# Editing a minibinder against a plant cyclin-like protein

The target is a cyclin-like domain-containing protein from Mesangiospermae.

Target sequence: MKILGEALKLCQPINSNSISVHRPRFCTLLQLNKSAQELAAHIGEVVINKCFCTRRNPISISAADIYLACQLEDKRKTQAEICKVTGLTEVTLCKVYKELQQCPP

Starting binder: MSIIEILHEIFDKFGDIFGDFLNKLFDIVDDVMKDDDDDDKKKKKLIKKIKKALEKEAEKLKEKKPELYPEFIELIEKIAKS

The predicted pose of the binder on its target:
């Protein structure tokens, strides 16, 4: 297996378009306001640009971005609510969040 | 105007010049959410810590692109009022 082949798979199956498809659905189900949705989208773009070598699936990345944005709202969402909508376990959400928290600048 | 609206504007206008602010934001949220405070106290802690982190970014911005500094400081002051 060649590094180039892995890079091409990363660019096609896991890209910003895949993450941007899932995020609006989750935001609708969680009833987030527009500002929280837009901030989560910006966070996701920064994460992809800085941490594109991280191999988490787009659902996991979207959930962590949404969790961060949600904590800044007046009506915060719990990890359990986000996990219910996204299908992640709370353990997985915490792991992905900490990976993004520790991503190099 | 809420803190999330102000942060959205900051990321929209200045996000490409940030160094480690996003990492700091993840850290601040994690740290504040660990506390056994009520929602109002957590919100005040978030505002205080985010403002402090943005002030450090403003000092970096002043050195790199001083022409943008006044607008950035104005947004930081809006966070203090949120």
């Amino acid at each position: 297996m060649k590094i180039l082949g892995e890079a091409l798979k990363l660019c096609q199956p896991i890209n910003s378009n895949s993450i941007s498809v899932h995020r609006p659905r989750f935001c609708t189900l969680l009833q987030l306001n527009k500002s929280a949705q837009e901030l989560a989208a910006h966070i996701g773009e920064v994460v992809i640009n800085k941490c594109f070598c991280t191999r988490r699936n787009p659902i996991s990345i979207s959930a962590a971005d949404i969790y961060l944005a949600c904590q800044l709202e007046d009506k915060r969402k719990t990890q359990a609510e986000i996990c219910k909508v996204t299908g992640l376990t709370e353990v997985t959400l915490c792991k992905v969040y900490k990976e993004l928290q520790q991503c190099p600048p | 105007m809420s803190i999330i609206e102000i942060l959205h504007e900051i990321f929209d206008k200045f996000g490409d010049i940030f160094g480690d602010f996003l990492n700091k934001l993840f850290d601040i949220v994690d740290d504040v959410m660990k506390d056994d405070d009520d929602d109002d106290k957590k919100k005040k802690k978030l505002i205080k810590k985010i403002k402090k982190a943005l002030e450090k970014e403003a000092e970096k911005l002043k050195e790199k692109k001083p022409e943008l500094y006044p607008e950035f400081i104005e947004l930081i002051e809006k966070i203090a009022k949120s």

All structures and binding outcomes here are computed predictions, not measurements.

## Met1 to Ser

The starting binder is the first template, the design each mutant is compared with until a better one replaces it. Its Met1 makes no lasting contact with the target. What does changing it to Ser do?

Predicted binding is about the same, and the template stays. Ser is just as detached, which probably explains the indifference.

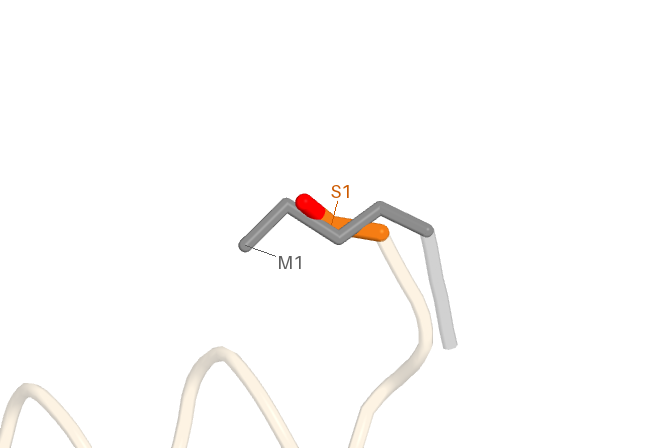
Met1 to Ser, with no target residue near enough to draw; close-ups show old side chains in gray, new ones in orange and target residues in blue. In every panel, a dashed line is a polar contact in that particular model; only those that persist from model to model count as bonds in the text.

## Leu25 to Arg

Leu25, in the binder's second helix, rests against target Leu68. How does Arg fare in its place?

Predicted binding is far weaker, and the edit is dropped. The mutant has no reliable bound position, but burying a charge against a hydrophobic surface is a likely cause.

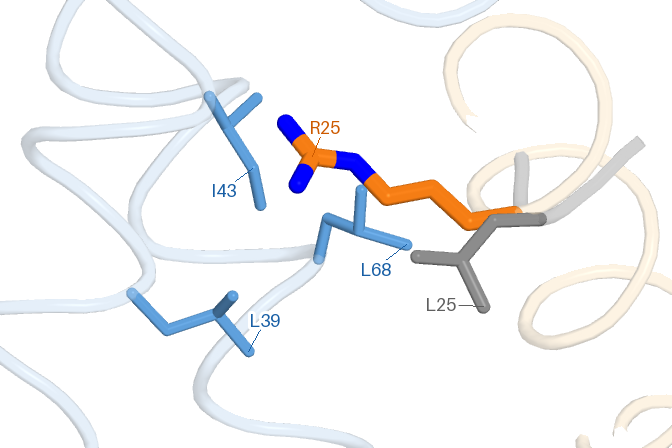
Leu25 to Arg, overlaid on the template's pose, with target Leu39, Ile43 and Leu68.

## Asn23 to His

Early in the second helix, binder Asn23 hydrogen-bonds to the backbone of target Gln101 and Cys103. What happens with His?

The calculation sees little difference, so Asn stays. His bonds to the backbone of target Leu100 and Cys103 and leans on Cys103. Both side chains can donate hydrogen bonds, which may make them interchangeable.

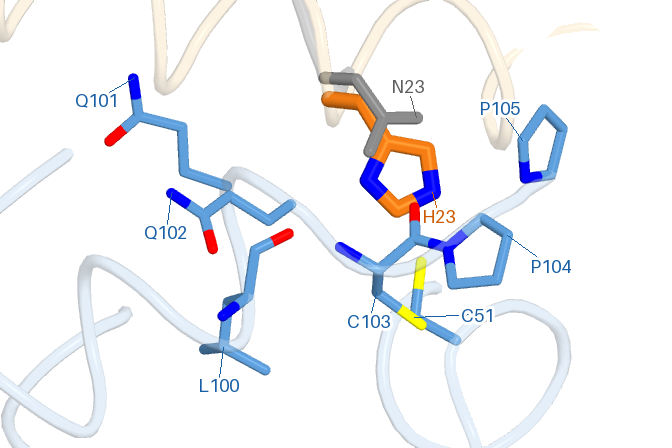
Asn23 to His, with target Cys51 and Leu100 through Pro105.

## Asn23 to Asp

What if the same backbone-binding Asn23 becomes Asp, similar in shape but charged?

This mutant is expected to be a much weaker binder and is discarded. It cannot be placed with confidence. Unlike Asn and His, ionized Asp has no side-chain hydrogen to donate, and it would probably repel the target's backbone carbonyls.

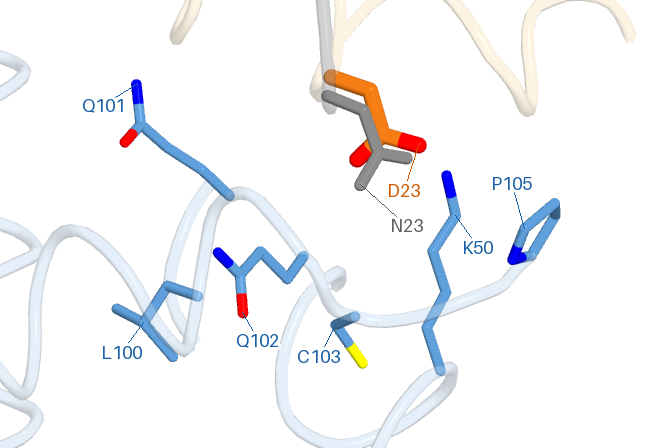
Asn23 to Asp, with target Lys50, Leu100 through Cys103, and Pro105.

## Leu7 to Phe

Leu7, in the binder's first helix, touches target Leu39. How does an aromatic Phe compare?

Predicted affinity hardly moves, and Leu remains. Phe reaches target Leu72 as well as Leu39, but binder Phe11 loses Leu39 and Asp12 loses target His42. The gains and losses may cancel.

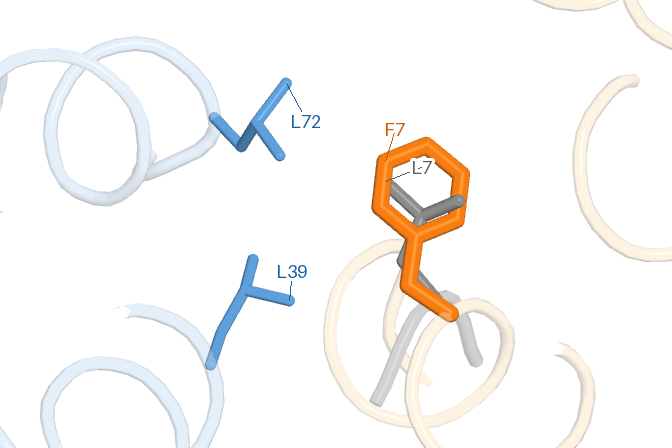
Leu7 to Phe, with target Leu39 and Leu72.

## Met33 to Ile

Late in the second helix, binder Met33 lies against target Gln71 and Arg76. What follows from a change to branched Ile?

The modelled interface is about as good as before, and the template is unchanged. Ile keeps Gln71 but loses Arg76, suggesting that the longer reach of Met adds little.

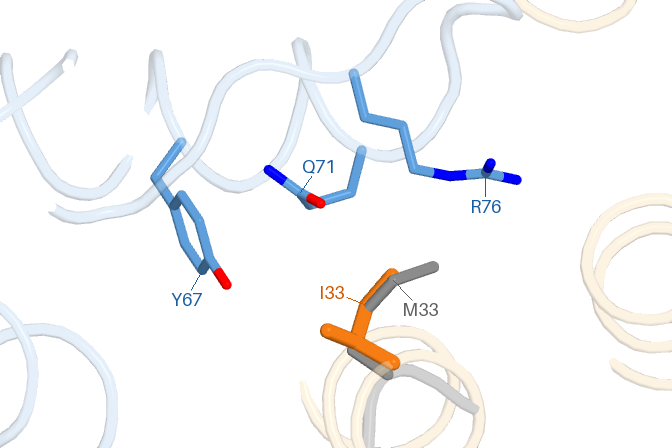
Met33 to Ile, with target Tyr67, Gln71 and Arg76.

## His8 to Ser

His8, in the binder's first helix, contacts target Glu38 and His42 and hydrogen-bonds to the latter. What does the much smaller Ser do here?

Predicted binding is stronger, and this mutant becomes the template. Ser keeps the hydrogen bond to His42 and touches target Leu39 in place of Glu38. A small polar group may let the helix sit more comfortably while supplying the same bond.

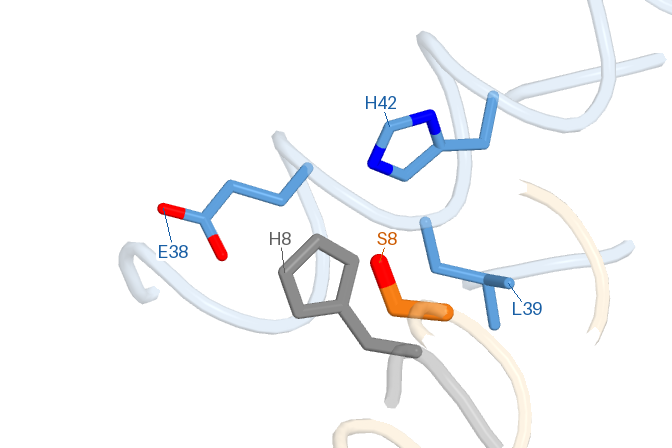
His8 to Ser, with target Glu38, Leu39 and His42.

## Phe11 to Trp

A turn further along, binder Phe11 nestles against target His42, Ile43 and Val46. How does the larger Trp fare?

The modelled interface deteriorates, so Phe stays. Trp trades Ile43 for target Leu39, while binder Phe18 and Phe26 lose hydrogen bonds involving backbone atoms with target Lys50 and Tyr97, respectively. The bigger ring may shift the binder on its site.

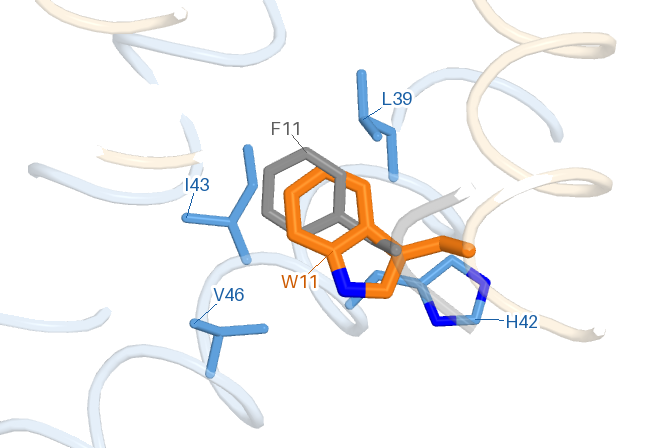
Phe11 to Trp, with target Leu39, His42, Ile43 and Val46.

## Asp39 to Thr

In the binder's third helix, Asp39 forms a salt bridge and a backbone hydrogen bond with target Arg76. What is the effect of uncharged Thr?

Predicted binding is essentially unchanged, and Asp is retained. Thr only grazes target Asp74 and Arg76. The salt bridge seems dispensable, as charge pairs exposed to water often are.

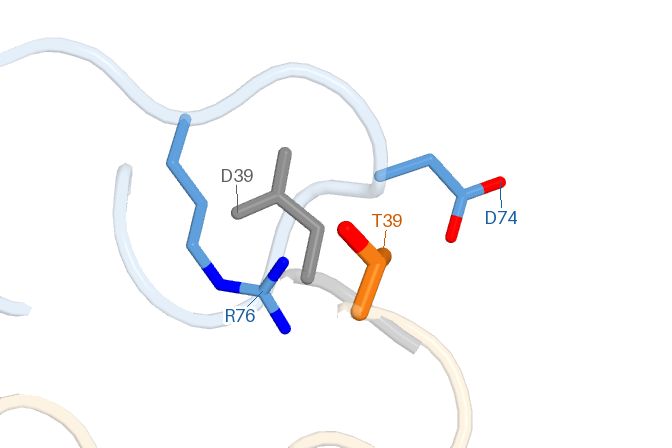
Asp39 to Thr, with target Asp74 and Arg76.

## Val29 to Thr

Val29, in the binder's second helix, sits against target Leu68 and Gln71. What happens when Thr replaces one of its methyl groups with a hydroxyl?

The calculation favors this mutant, which becomes the template and carries Ser8 along. Thr keeps those contacts and hydrogen-bonds to target Tyr97, which loses its bond to the backbone of binder Phe26. Neighboring contacts shift too, but the likely benefit is a well-placed hydroxyl on a side chain of nearly the same shape.

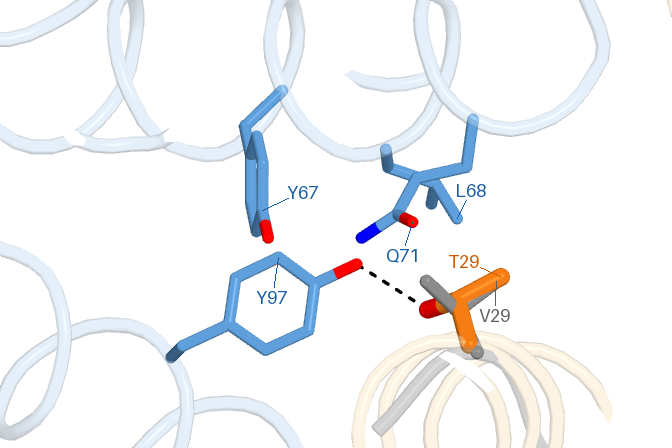
Val29 to Thr, with target Tyr67, Leu68, Gln71 and Tyr97.

## Ile4 to Val

Near the start of the first helix, binder Ile4 touches target Ser35, Leu39, Leu72 and Glu73. How does Val, one carbon smaller, compare?

Predicted affinity is higher, and Val4 joins Ser8 and Thr29 in the template. Val touches the same target residues, so its contacts do not explain the gain. It may simply fit a tight space more easily.

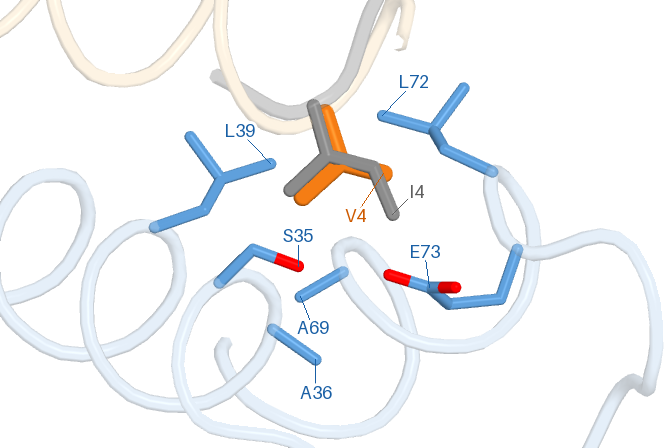
Ile4 to Val, with target Ser35, Ala36, Leu39, Ala69, Leu72 and Glu73.

## Met33 to Pro

Binder Met33 still lies against target Gln71 and Arg76. What does Pro do at this position?

It is heavily disfavored by the calculation and is left behind. No dependable complex emerges. Since Ile was tolerated, the likely trouble is in the backbone: Pro lacks the amide hydrogen needed within a helix and can distort it.

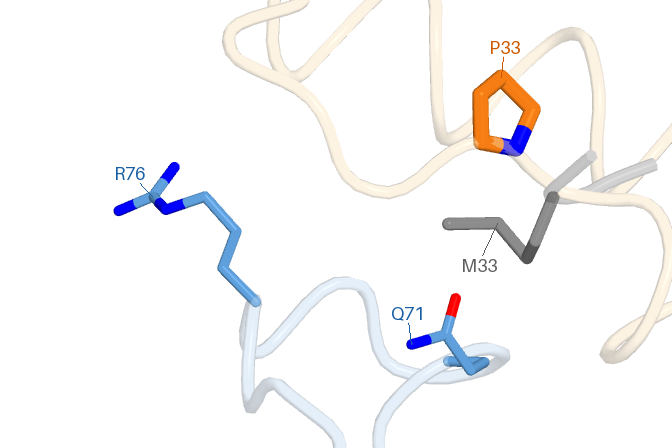
Met33 to Pro, with target Gln71 and Arg76.

## Leu22 to Trp

Near the beginning of the second helix, binder Leu22 meets target Ile43, Val46 and Phe52. How does Trp fare among these hydrophobic neighbors?

Predicted affinity is far lower, so Leu is kept. The binder's placement becomes uncertain, leaving no new contacts to interpret. Trp has suitable chemistry but is probably too large for the space.

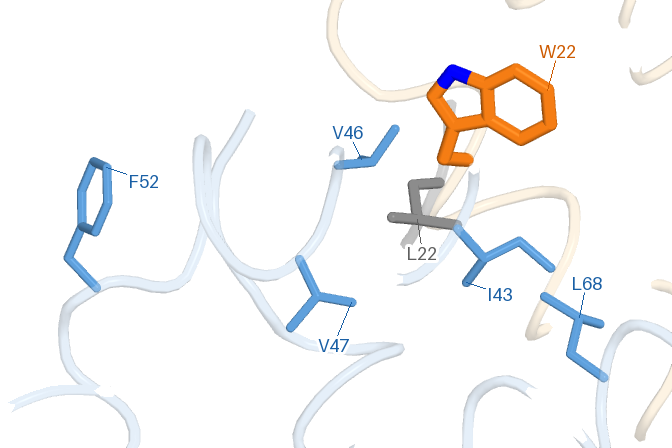
Leu22 to Trp, with target Ile43, Val46, Val47, Phe52 and Leu68.

## Asn23 to Pro

In the current template, binder Asn23 touches target Phe52 and Gln101 and hydrogen-bonds to the backbone of Leu100 and Cys103. What comes of changing it to Pro?

The mutant is expected to be a weaker binder and is not adopted. Pro retains only the Gln101 contact. Together with His and Asp, this suggests that a hydrogen-bond donor matters here, and that an opposing charge costs more than merely losing the donor.

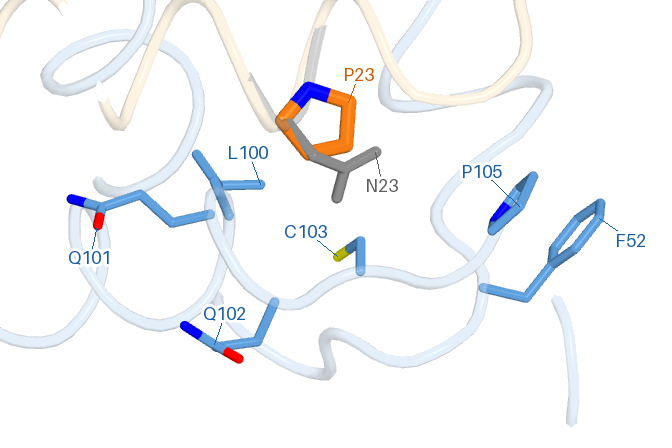
Asn23 to Pro, with target Phe52, Leu100 through Cys103, and Pro105.

## Phe26 to Trp

Phe26, midway along the binder's second helix, is surrounded by target Ala64, Leu68, Tyr97, Leu100 and Gln101. What does Trp make of this pocket?

The modelled interface deteriorates sharply, and Phe stays. Trp loses Ala64, while binder Leu22 parts from target Ile43 and Asn23 from Phe52. The larger ring probably cannot sit as deeply and displaces its neighbors.

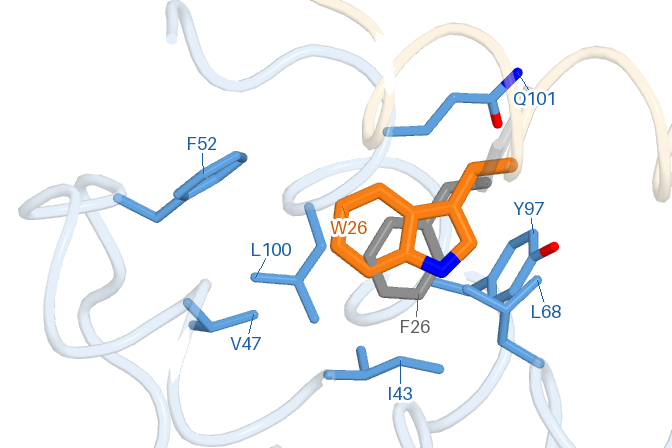
Phe26 to Trp, with target Ile43, Val47, Phe52, Leu68, Tyr97, Leu100 and Gln101.

## Gly15 to Trp

Gly15, late in the binder's first helix, only brushes target Val46 and Lys50. What happens when it gains the side chain of Trp?

Predicted binding is much weaker, and the edit is rejected. Trp touches target Val46 and Asn49, but binder Leu7 loses Leu39, and Phe11 loses His42 and Ile43. The added bulk seems to pry the helix away from the target.

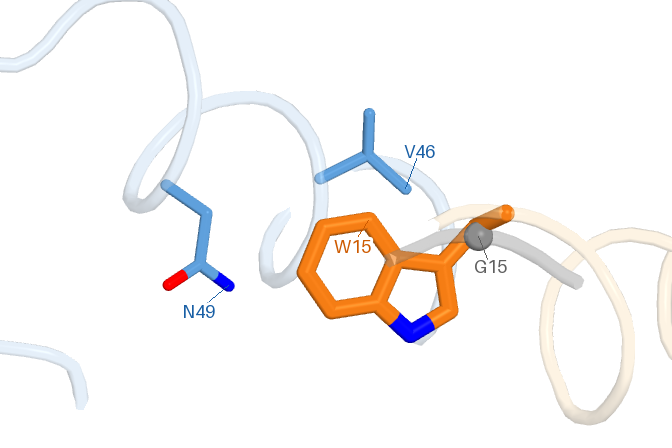
Gly15 to Trp, with target Val46 and Asn49.

## Ser8 to His

Binder Ser8 touches target Leu39 and hydrogen-bonds to His42. How does the original His perform now that Val4 and Thr29 are present?

The calculation disfavors it, so Ser remains. His keeps those interactions and adds target Glu38, so lost contacts are not the explanation. The preference for Ser holds in both backgrounds, perhaps because the smaller residue crowds the interface less.

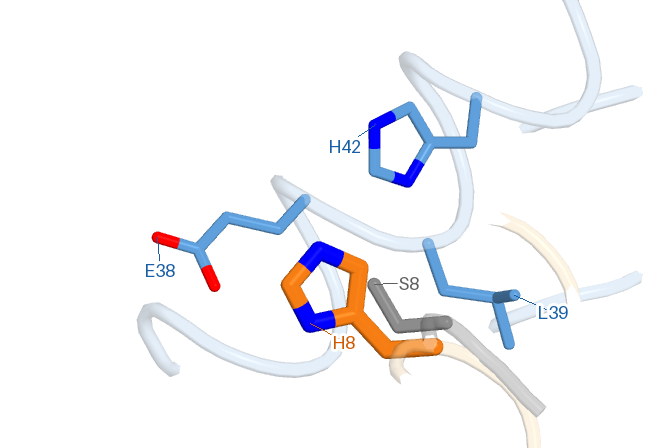
Ser8 to His, with target Glu38, Leu39 and His42.

## What the predictions favor

The best design combines His8 to Ser, Val29 to Thr and Ile4 to Val. It is predicted to bind far more strongly than the starting binder, through a confidently modelled interface.

Final binder: MSIVEILSEIFDKFGDIFGDFLNKLFDITDDVMKDDDDDDKKKKKLIKKIKKALEKEAEKLKEKKPELYPEFIELIEKIAKS

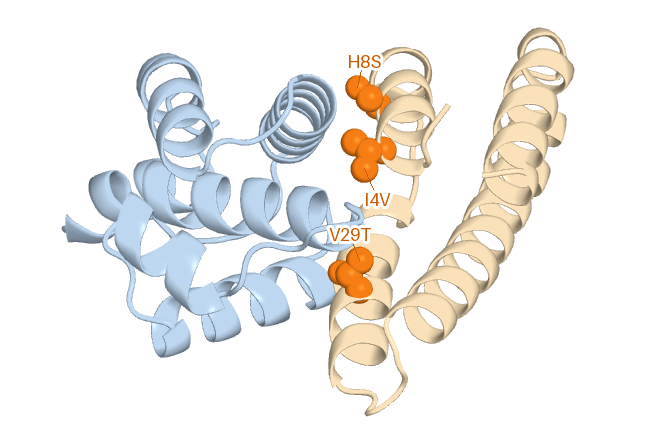
The final complex, with the target in pale blue, the binder in pale orange and the side chains that differ from the start as orange spheres.

The predictions favor snug hydrophobic side chains on the binder's first two helices. Phe11 and Leu22 cover target Ile43 and Val46, Leu25 meets Leu68, and Phe26 fills the pocket bounded by Ala64, Leu68, Tyr97 and Leu100. Near target Leu39, binder position 4 does better with Val than Ile, while position 7 accepts Leu or Phe.

The favored polar residues have specific partners: a small Ser at binder position 8 for target His42, Thr at 29 for Tyr97, and a donor such as Asn or His at 23 for the backbone around Cys103. Binder Met1 and the salt bridge from Asp39 to target Arg76 appear to matter little.

The calculations argue against Trp at binder positions 11, 15, 22 and 26, Arg at 25, Asp at 23, and Pro at 23 or 33. On this target they reward a close fit and well-placed hydrogen bonds over added bulk.